Student: How does a minibinder grip a site on a bacterial DUF3253 domain-containing protein, where arginines and glutamates mingle with a tryptophan, a methionine and a proline?

The target is: MTALKPTDAQLRDALLAKAAARRPGTTFCPSEVARDLAADWRPLMEPLRHAARELARDGRLRVTQKGGPLDAEVPWQGPIRLSLA

The starting binder is: GLEKWLKFEILTEKPVEEVIEKFYKENMGVNVKEMKNPKAFVKYSQKGKKATVKIFYEDDDERKFLEQDLREFSEKNGIELLSMRPIEEPPLNQ

A model of the two together, with the target as the first chain:
């Protein structure tokens, strides 16, 4: 049994690790991190989007949608792509 | 340039909109009804029980995950997946 769902801190750390490992100039979807963390990954999608917003607010991640940058302070409506800020 | 879409066909007794909403919520954490420009990401049509759907993706890694997600989703929900293939189309604003 998993002890628990990943904590917010673990989700943020996983997002940063993925971003740091990506080739410069490329992006990834939060689902890639979700799949790394759990076989039953779908419930992690909303928490991962929340963690990505925290990291974007801190200037640690860049968030885009169809190539356009998204502001951490506005609602993100739709699929997002992530990269190191 | 051309945009990449995953085109697939399904048989469903439900309105295809409901299927798409569930797919996006479960696999992306996204509420399609809240999207500002949903047609930039998903297009669909339905005639009777047969629905055709296209979902935008950016690269081959995303496509592979999307295909896997769709197969798992269809199996989990008892939806018959008739076909699935990548296509390329001009951007909507051309």

Tutor: It must accommodate charged and nonpolar groups side by side. All structures and outcomes here are model predictions, untested by experiment. Each design is built on, and compared with, the best binder so far, called the reference.

Student: Does the F41Q+E58K+E72Q design lose predicted affinity?

Tutor: Yes, a great deal, and it has no reliable bound structure. In the reference, binder F41 rests on target Q65, K66 and P79, binder E58 meets target R81, and binder E72 forms a salt bridge with target R42. Removing an aromatic ring and two acids near arginines could all contribute.

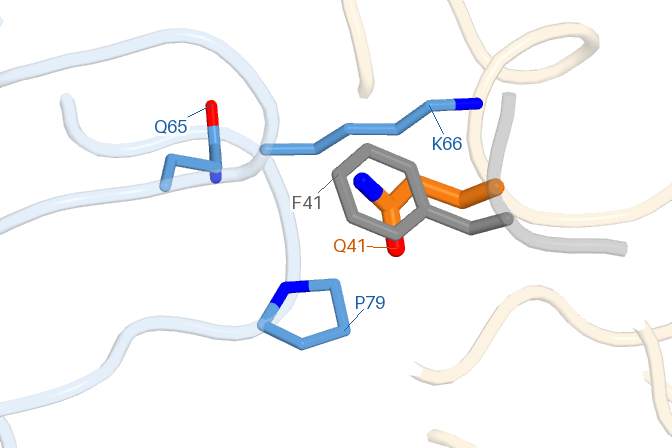
F41Q near target Q65, K66 and P79, with the old side chain gray, the new one orange and target residues blue. Only one of the repeated predictions is pictured each time, with dashes for its possible hydrogen bonds; a bond that most other predictions lack is treated as absent in the text.

Student: Is A40P+P91A predicted to outperform the reference at binding?

Tutor: No, they perform alike, so neither mutation is kept. Binder P40 retains alanine's packing and backbone hydrogen bond with target K66, while binder position 91 makes no lasting contact either way.

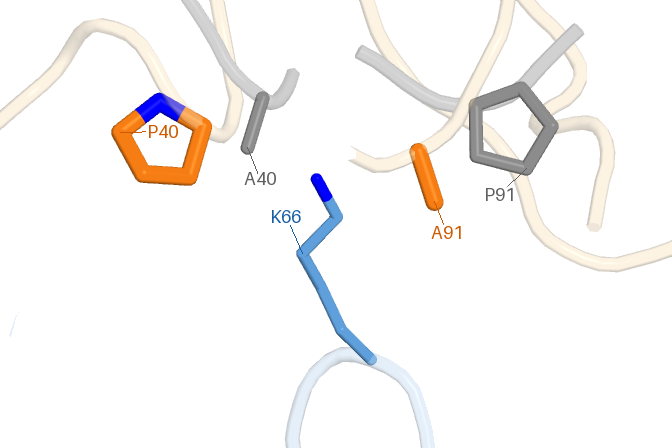
A40P+P91A, shown with target K66.

Student: Is it true that G29Y+D61K would leave modelled binding unaffected?

Tutor: No, it would rise, and this becomes the reference. Binder G29 only grazes the target, whereas Y29 packs against target M45. Binder D61 skims target R22, whereas K61 forms a salt bridge with target E32. Either gain might outweigh the lost bridge between binder K25 and target E46.

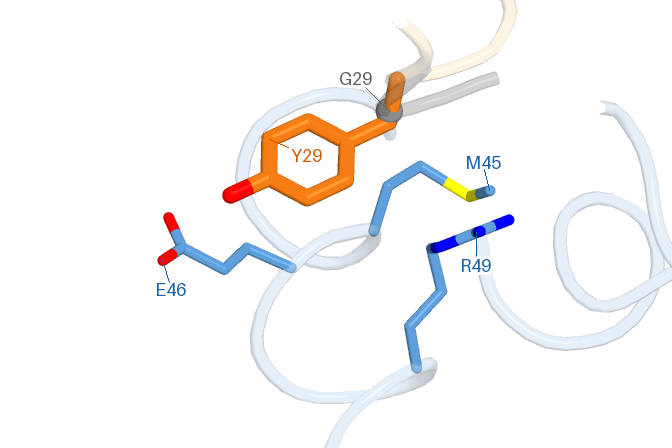
G29Y beside target M45, E46 and R49.

Student: Is M28Y+E34D expected to bind worse?

Tutor: No, far better, and both mutations carry forward. Binder M28 has no stable contact in the reference, but Y28 lies against target W41. Binder D34 trades a backbone hydrogen bond to target Q77 for packing. The meeting of two aromatic side chains seems the likelier cause, though it is not isolated.

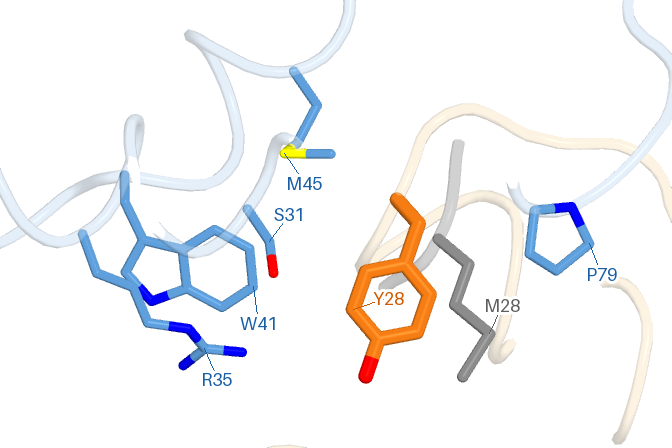
M28Y among target S31, R35, W41, M45 and P79.

Student: With F41E+F56Q, would you predict a stronger or weaker binder?

Tutor: Much weaker. Binder E41 gives up phenylalanine's contacts with target Q65, K66 and P79, and binder Q56 hardly reaches target K66, which the old ring covers. Lysine has a long hydrocarbon stem, which may explain why rings suit this charged loop.

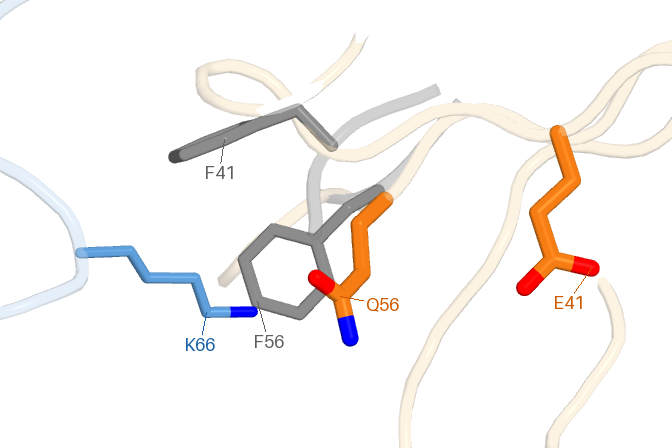
F41E+F56Q near target K66, with the old binder laid onto the new pose.

Student: Does Y29K+A40Y lose computed affinity?

Tutor: No, affinity is preserved, and the reference stays. Binder K29 still lies along target M45 and E46, exchanging tyrosine's hydrogen bond to target E46 for a backbone bond to target R49. Binder Y40 adds packing against target K66. Both mutations may be tolerated, or their effects may cancel.

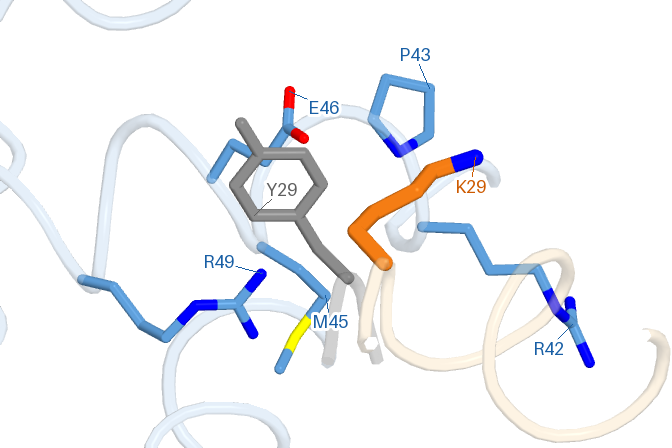
Y29K beside target R42, M45, E46 and R49.

Student: Does Y28L+E62Q outperform the reference in predicted binding?

Tutor: No, it underperforms badly. Binder L28 loses the contact with target W41, and binder Q62 holds target R81 by a hydrogen bond instead of a salt bridge. Shorter reach and lost charge are both plausible costs.

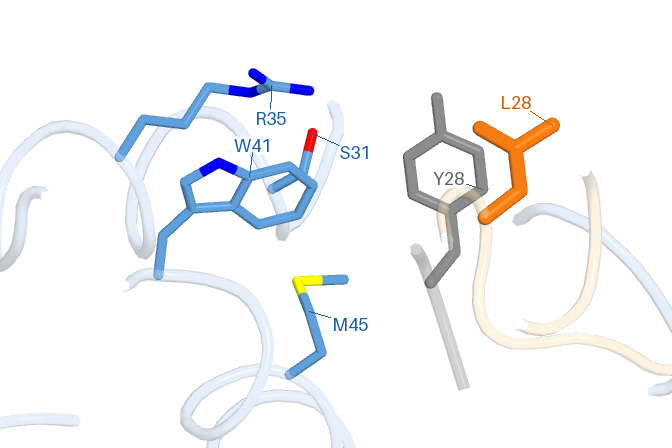
Y28L with target S31, R35, W41 and M45.

Student: Would A40G+F41E leave computed binding unaffected?

Tutor: No, it would drop. Binder G40 loses the backbone hydrogen bond to target K66, perhaps because glycine loosens the loop. Binder E41 still touches target K66 and P79 and even bridges to target R81, but that apparently cannot offset the combined losses.

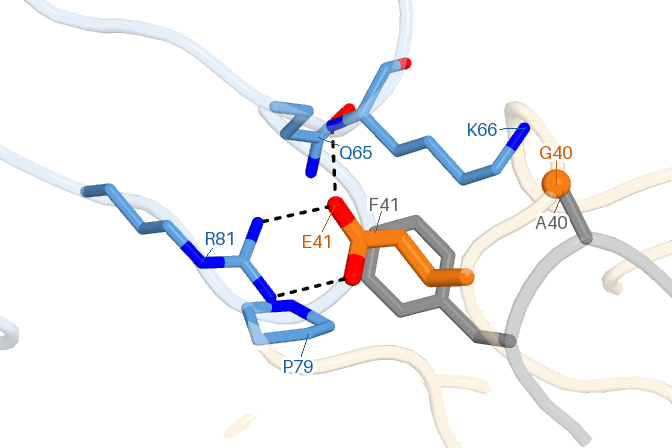
A40G+F41E near target Q65, K66, P79 and R81.

Student: Is Y28L+F65E going to bind worse in the model?

Tutor: Yes, far worse. Binder L28 again misses target W41. Binder F65 leans on target R35, and E65 adds a salt bridge there, but it also brings negative charge close to target E32. That repulsion may compound the loss of two rings.

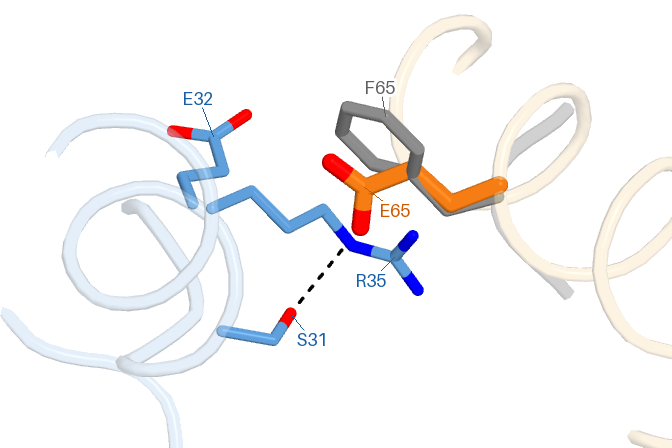
F65E beside target S31, E32 and R35.

Student: Would you expect Y29I+M35I+D59G to be a stronger or weaker binder?

Tutor: Weaker by a wide margin. Binder I29 keeps target M45 but lets go of E46, and binder I35 keeps target G78 but not Q65 or Q77. Binder G59 loses aspartate's salt bridge to target R81. With contacts thinning at every mutated position, the blame cannot be divided.

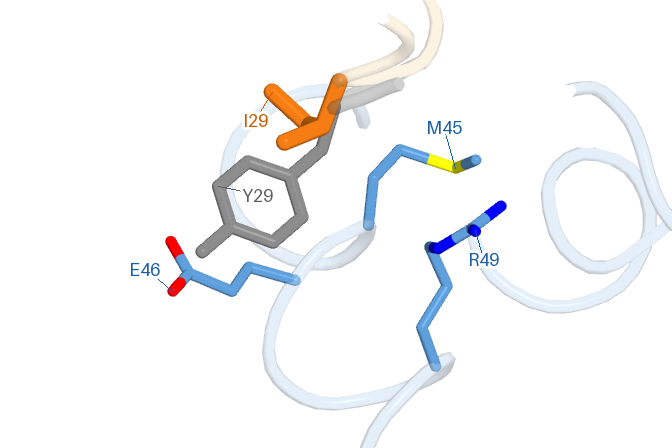
Y29I near target M45, E46 and R49.

Student: Does V30E+F56Y+K61Y lose modelled affinity?

Tutor: Yes, heavily. Binder E30 turns valine's packing against target R49 into a salt bridge, and binder Y56 stays on target K66. However, binder Y61 loses the bridge to target E32, and binder Y29 its hydrogen bond to target E46. A new ion pair evidently does not guarantee a better interface.

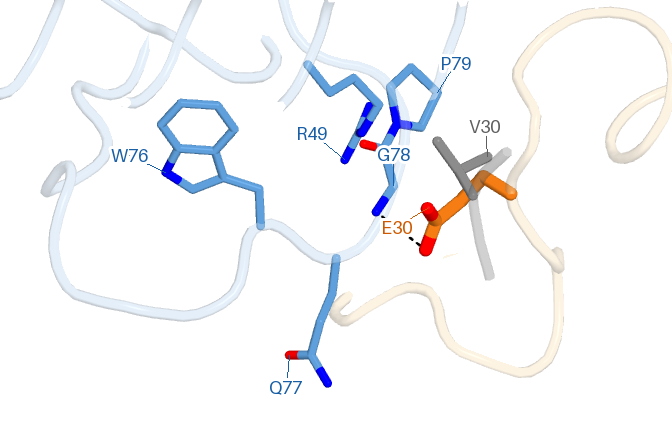
V30E among target R49, W76, Q77, G78 and P79.

Student: Is Y28F+E62D predicted to bind better than the reference?

Tutor: No, it falls far short. Binder F28 is still aromatic, yet has no lasting hold on target W41, suggesting that tyrosine's hydroxyl helps seat the ring. Binder D62 keeps the bridge to target R81 but now sits near the like charge of target E32. Either conservative mutation could be costly.

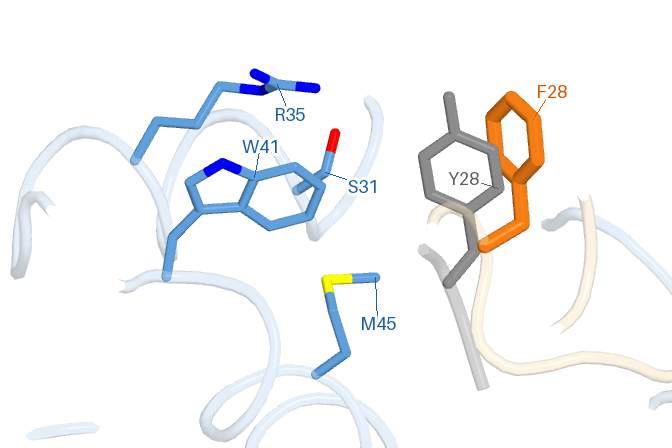
Y28F with target S31, R35, W41 and M45.

Student: Is it true that F41V+F56W would leave predicted binding unchanged?

Tutor: No, it would fall. Binder V41 retains target P79 but no longer reaches Q65 or K66, while binder W56 covers target K66 as phenylalanine does. The contacts point toward the smaller valine, although tryptophan's bulk may also matter.

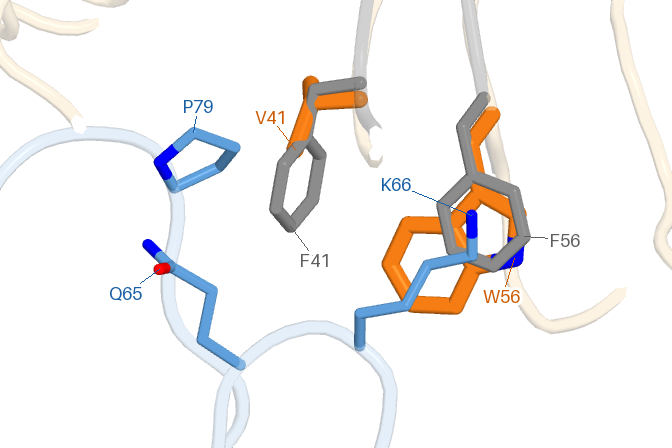
F41V+F56W beside target Q65, K66 and P79.

Student: Is E3Y+D34I+D59I expected to bind worse?

Tutor: Yes, much worse. Binder Y3 replaces a salt bridge to target K66 with packing, binder I34 leaves target Q77, and binder I59 loses the bridge to target R81. Binder Y29 also comes away from target M45 and E46. Stripping acids probably suits this basic surface poorly.

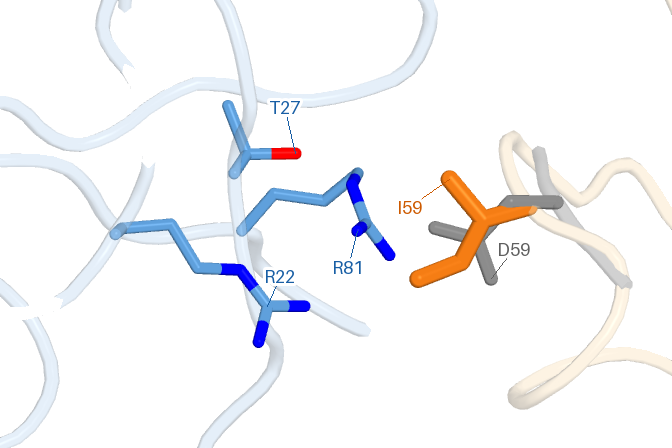
D59I near target R22, T27 and R81.

Student: With Y28M+Y29G+D34E, is the predicted binder stronger or weaker?

Tutor: Weaker. These mutations restore starting residues. Binder E34 regains its backbone hydrogen bond to target Q77, but binder M28 loses target W41, and binder G29 only brushes target M45, E46 and R49. This fits the idea that the neighboring tyrosines provide useful packing.

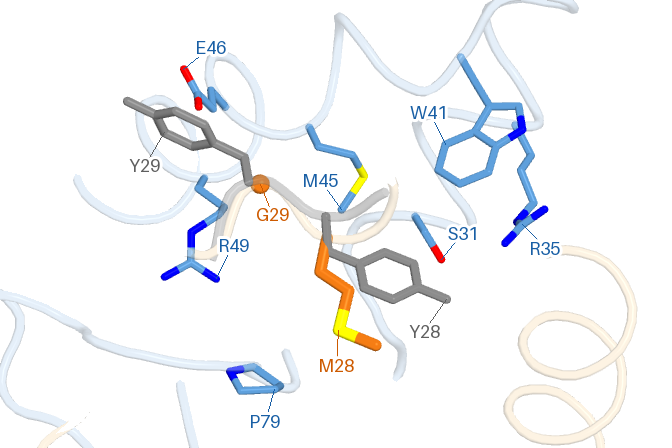
Y28M+Y29G with target W41, M45, E46, R49 and P79.

Student: Does Y28M+K61D+L92S lose computed affinity?

Tutor: Yes, the loss is large. Binder M28 again fails to hold target W41. Binder D61 bridges to target R22 instead of E32, and binder position 92 has no settled contact before or after. The first two mutations are therefore the likelier causes.

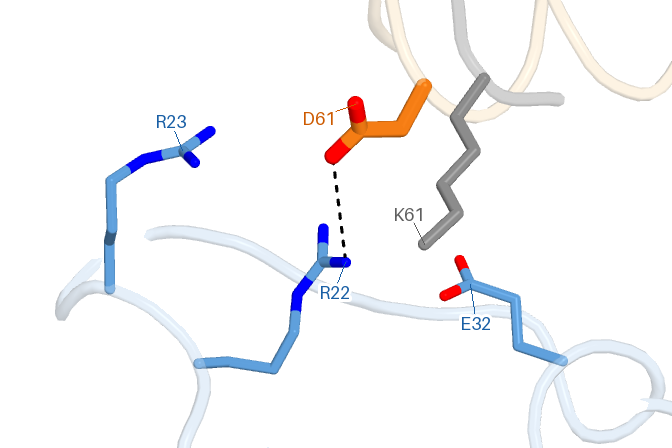
K61D beside target R22, R23 and E32.

Student: Does A40W+K61T+E88K outperform the reference in modelled binding?

Tutor: Yes, it does, and it becomes the reference. Binder W40 keeps the backbone hydrogen bond to target K66 and spreads its ring over target Q65, K66 and P79. Binder T61 still touches target E32, giving up the salt bridge but removing a positive charge near target K18 and R22. Binder position 88 makes no stable contact either way. Broader packing and less repulsion may both help.

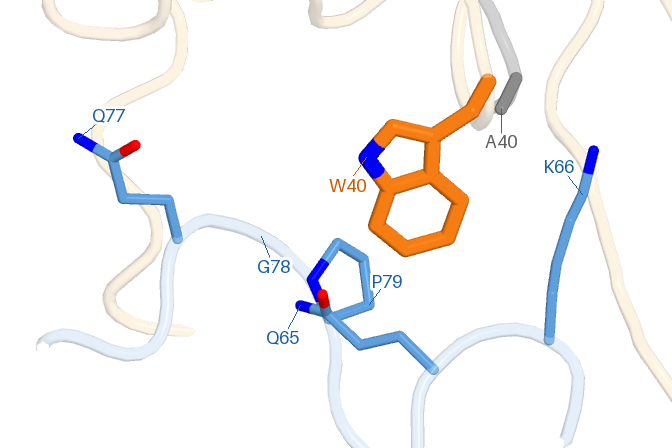
A40W among target Q65, K66, Q77, G78 and P79.

Student: Would D34M+D69N leave predicted binding unaffected?

Tutor: No, it would drop sharply, leaving no trustworthy bound structure. In the reference, binder D34 scarcely meets target Q77, whereas binder D69 bridges target R35 and R42 and rests against target W41. Neutralizing that aspartate is the likelier cause, though it is not tested alone.

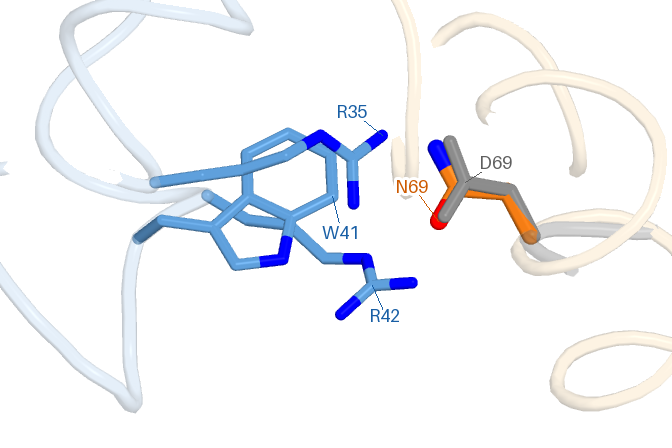
D69N near target R35, W41 and R42, with the variant laid onto the earlier design's pose.

Student: Which design is best overall?

Tutor: The one carrying M28Y+G29Y+E34D+A40W+D61T+E88K relative to the start. It is predicted to bind far better than the starting binder, with a confidently modelled interface.

Its sequence is: GLEKWLKFEILTEKPVEEVIEKFYKENYYVNVKDMKNPKWFVKYSQKGKKATVKIFYEDDTERKFLEQDLREFSEKNGIELLSMRPIKEPPLNQ

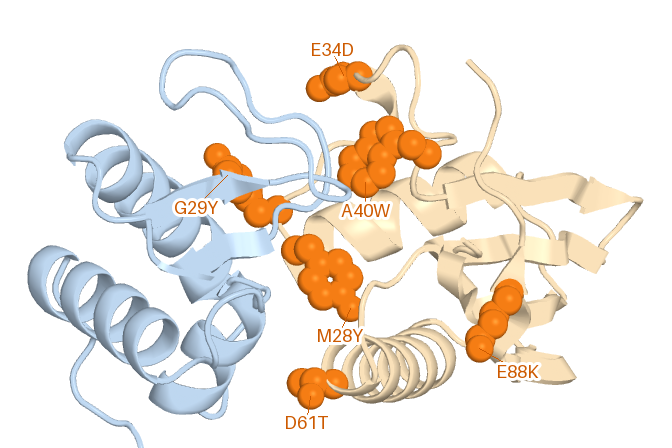
The final complex, with the target pale blue, the binder pale orange and side chains that differ from the start as orange spheres.

Student: What does this target want from a binder?

Tutor: The predictions favor aromatic packing on two patches. On one, binder Y28 meets target W41 and binder Y29 covers target M45, E46 and R49. On the other, binder W40, F41 and F56 share the target loops around K66 and P79. Binder positions 29 and 40 seem more forgiving, accepting lysine at the first and alanine, proline or tyrosine at the second.

They also favor acids facing the target's basic residues: binder E3 at target K66, binder E58, D59 and E62 at target R81, binder D69 at target R35 and R42, and binder E72 at target R42. Beside target E32, where opposite charges crowd together, the best design uses the uncharged T61 and F65.

The predictions argue against replacing binder Y28, even with phenylalanine, making binder F41 small or polar, removing the bridging acids, or moving negative charge toward target E32. Because the mutations come in groups, each preference remains an inference.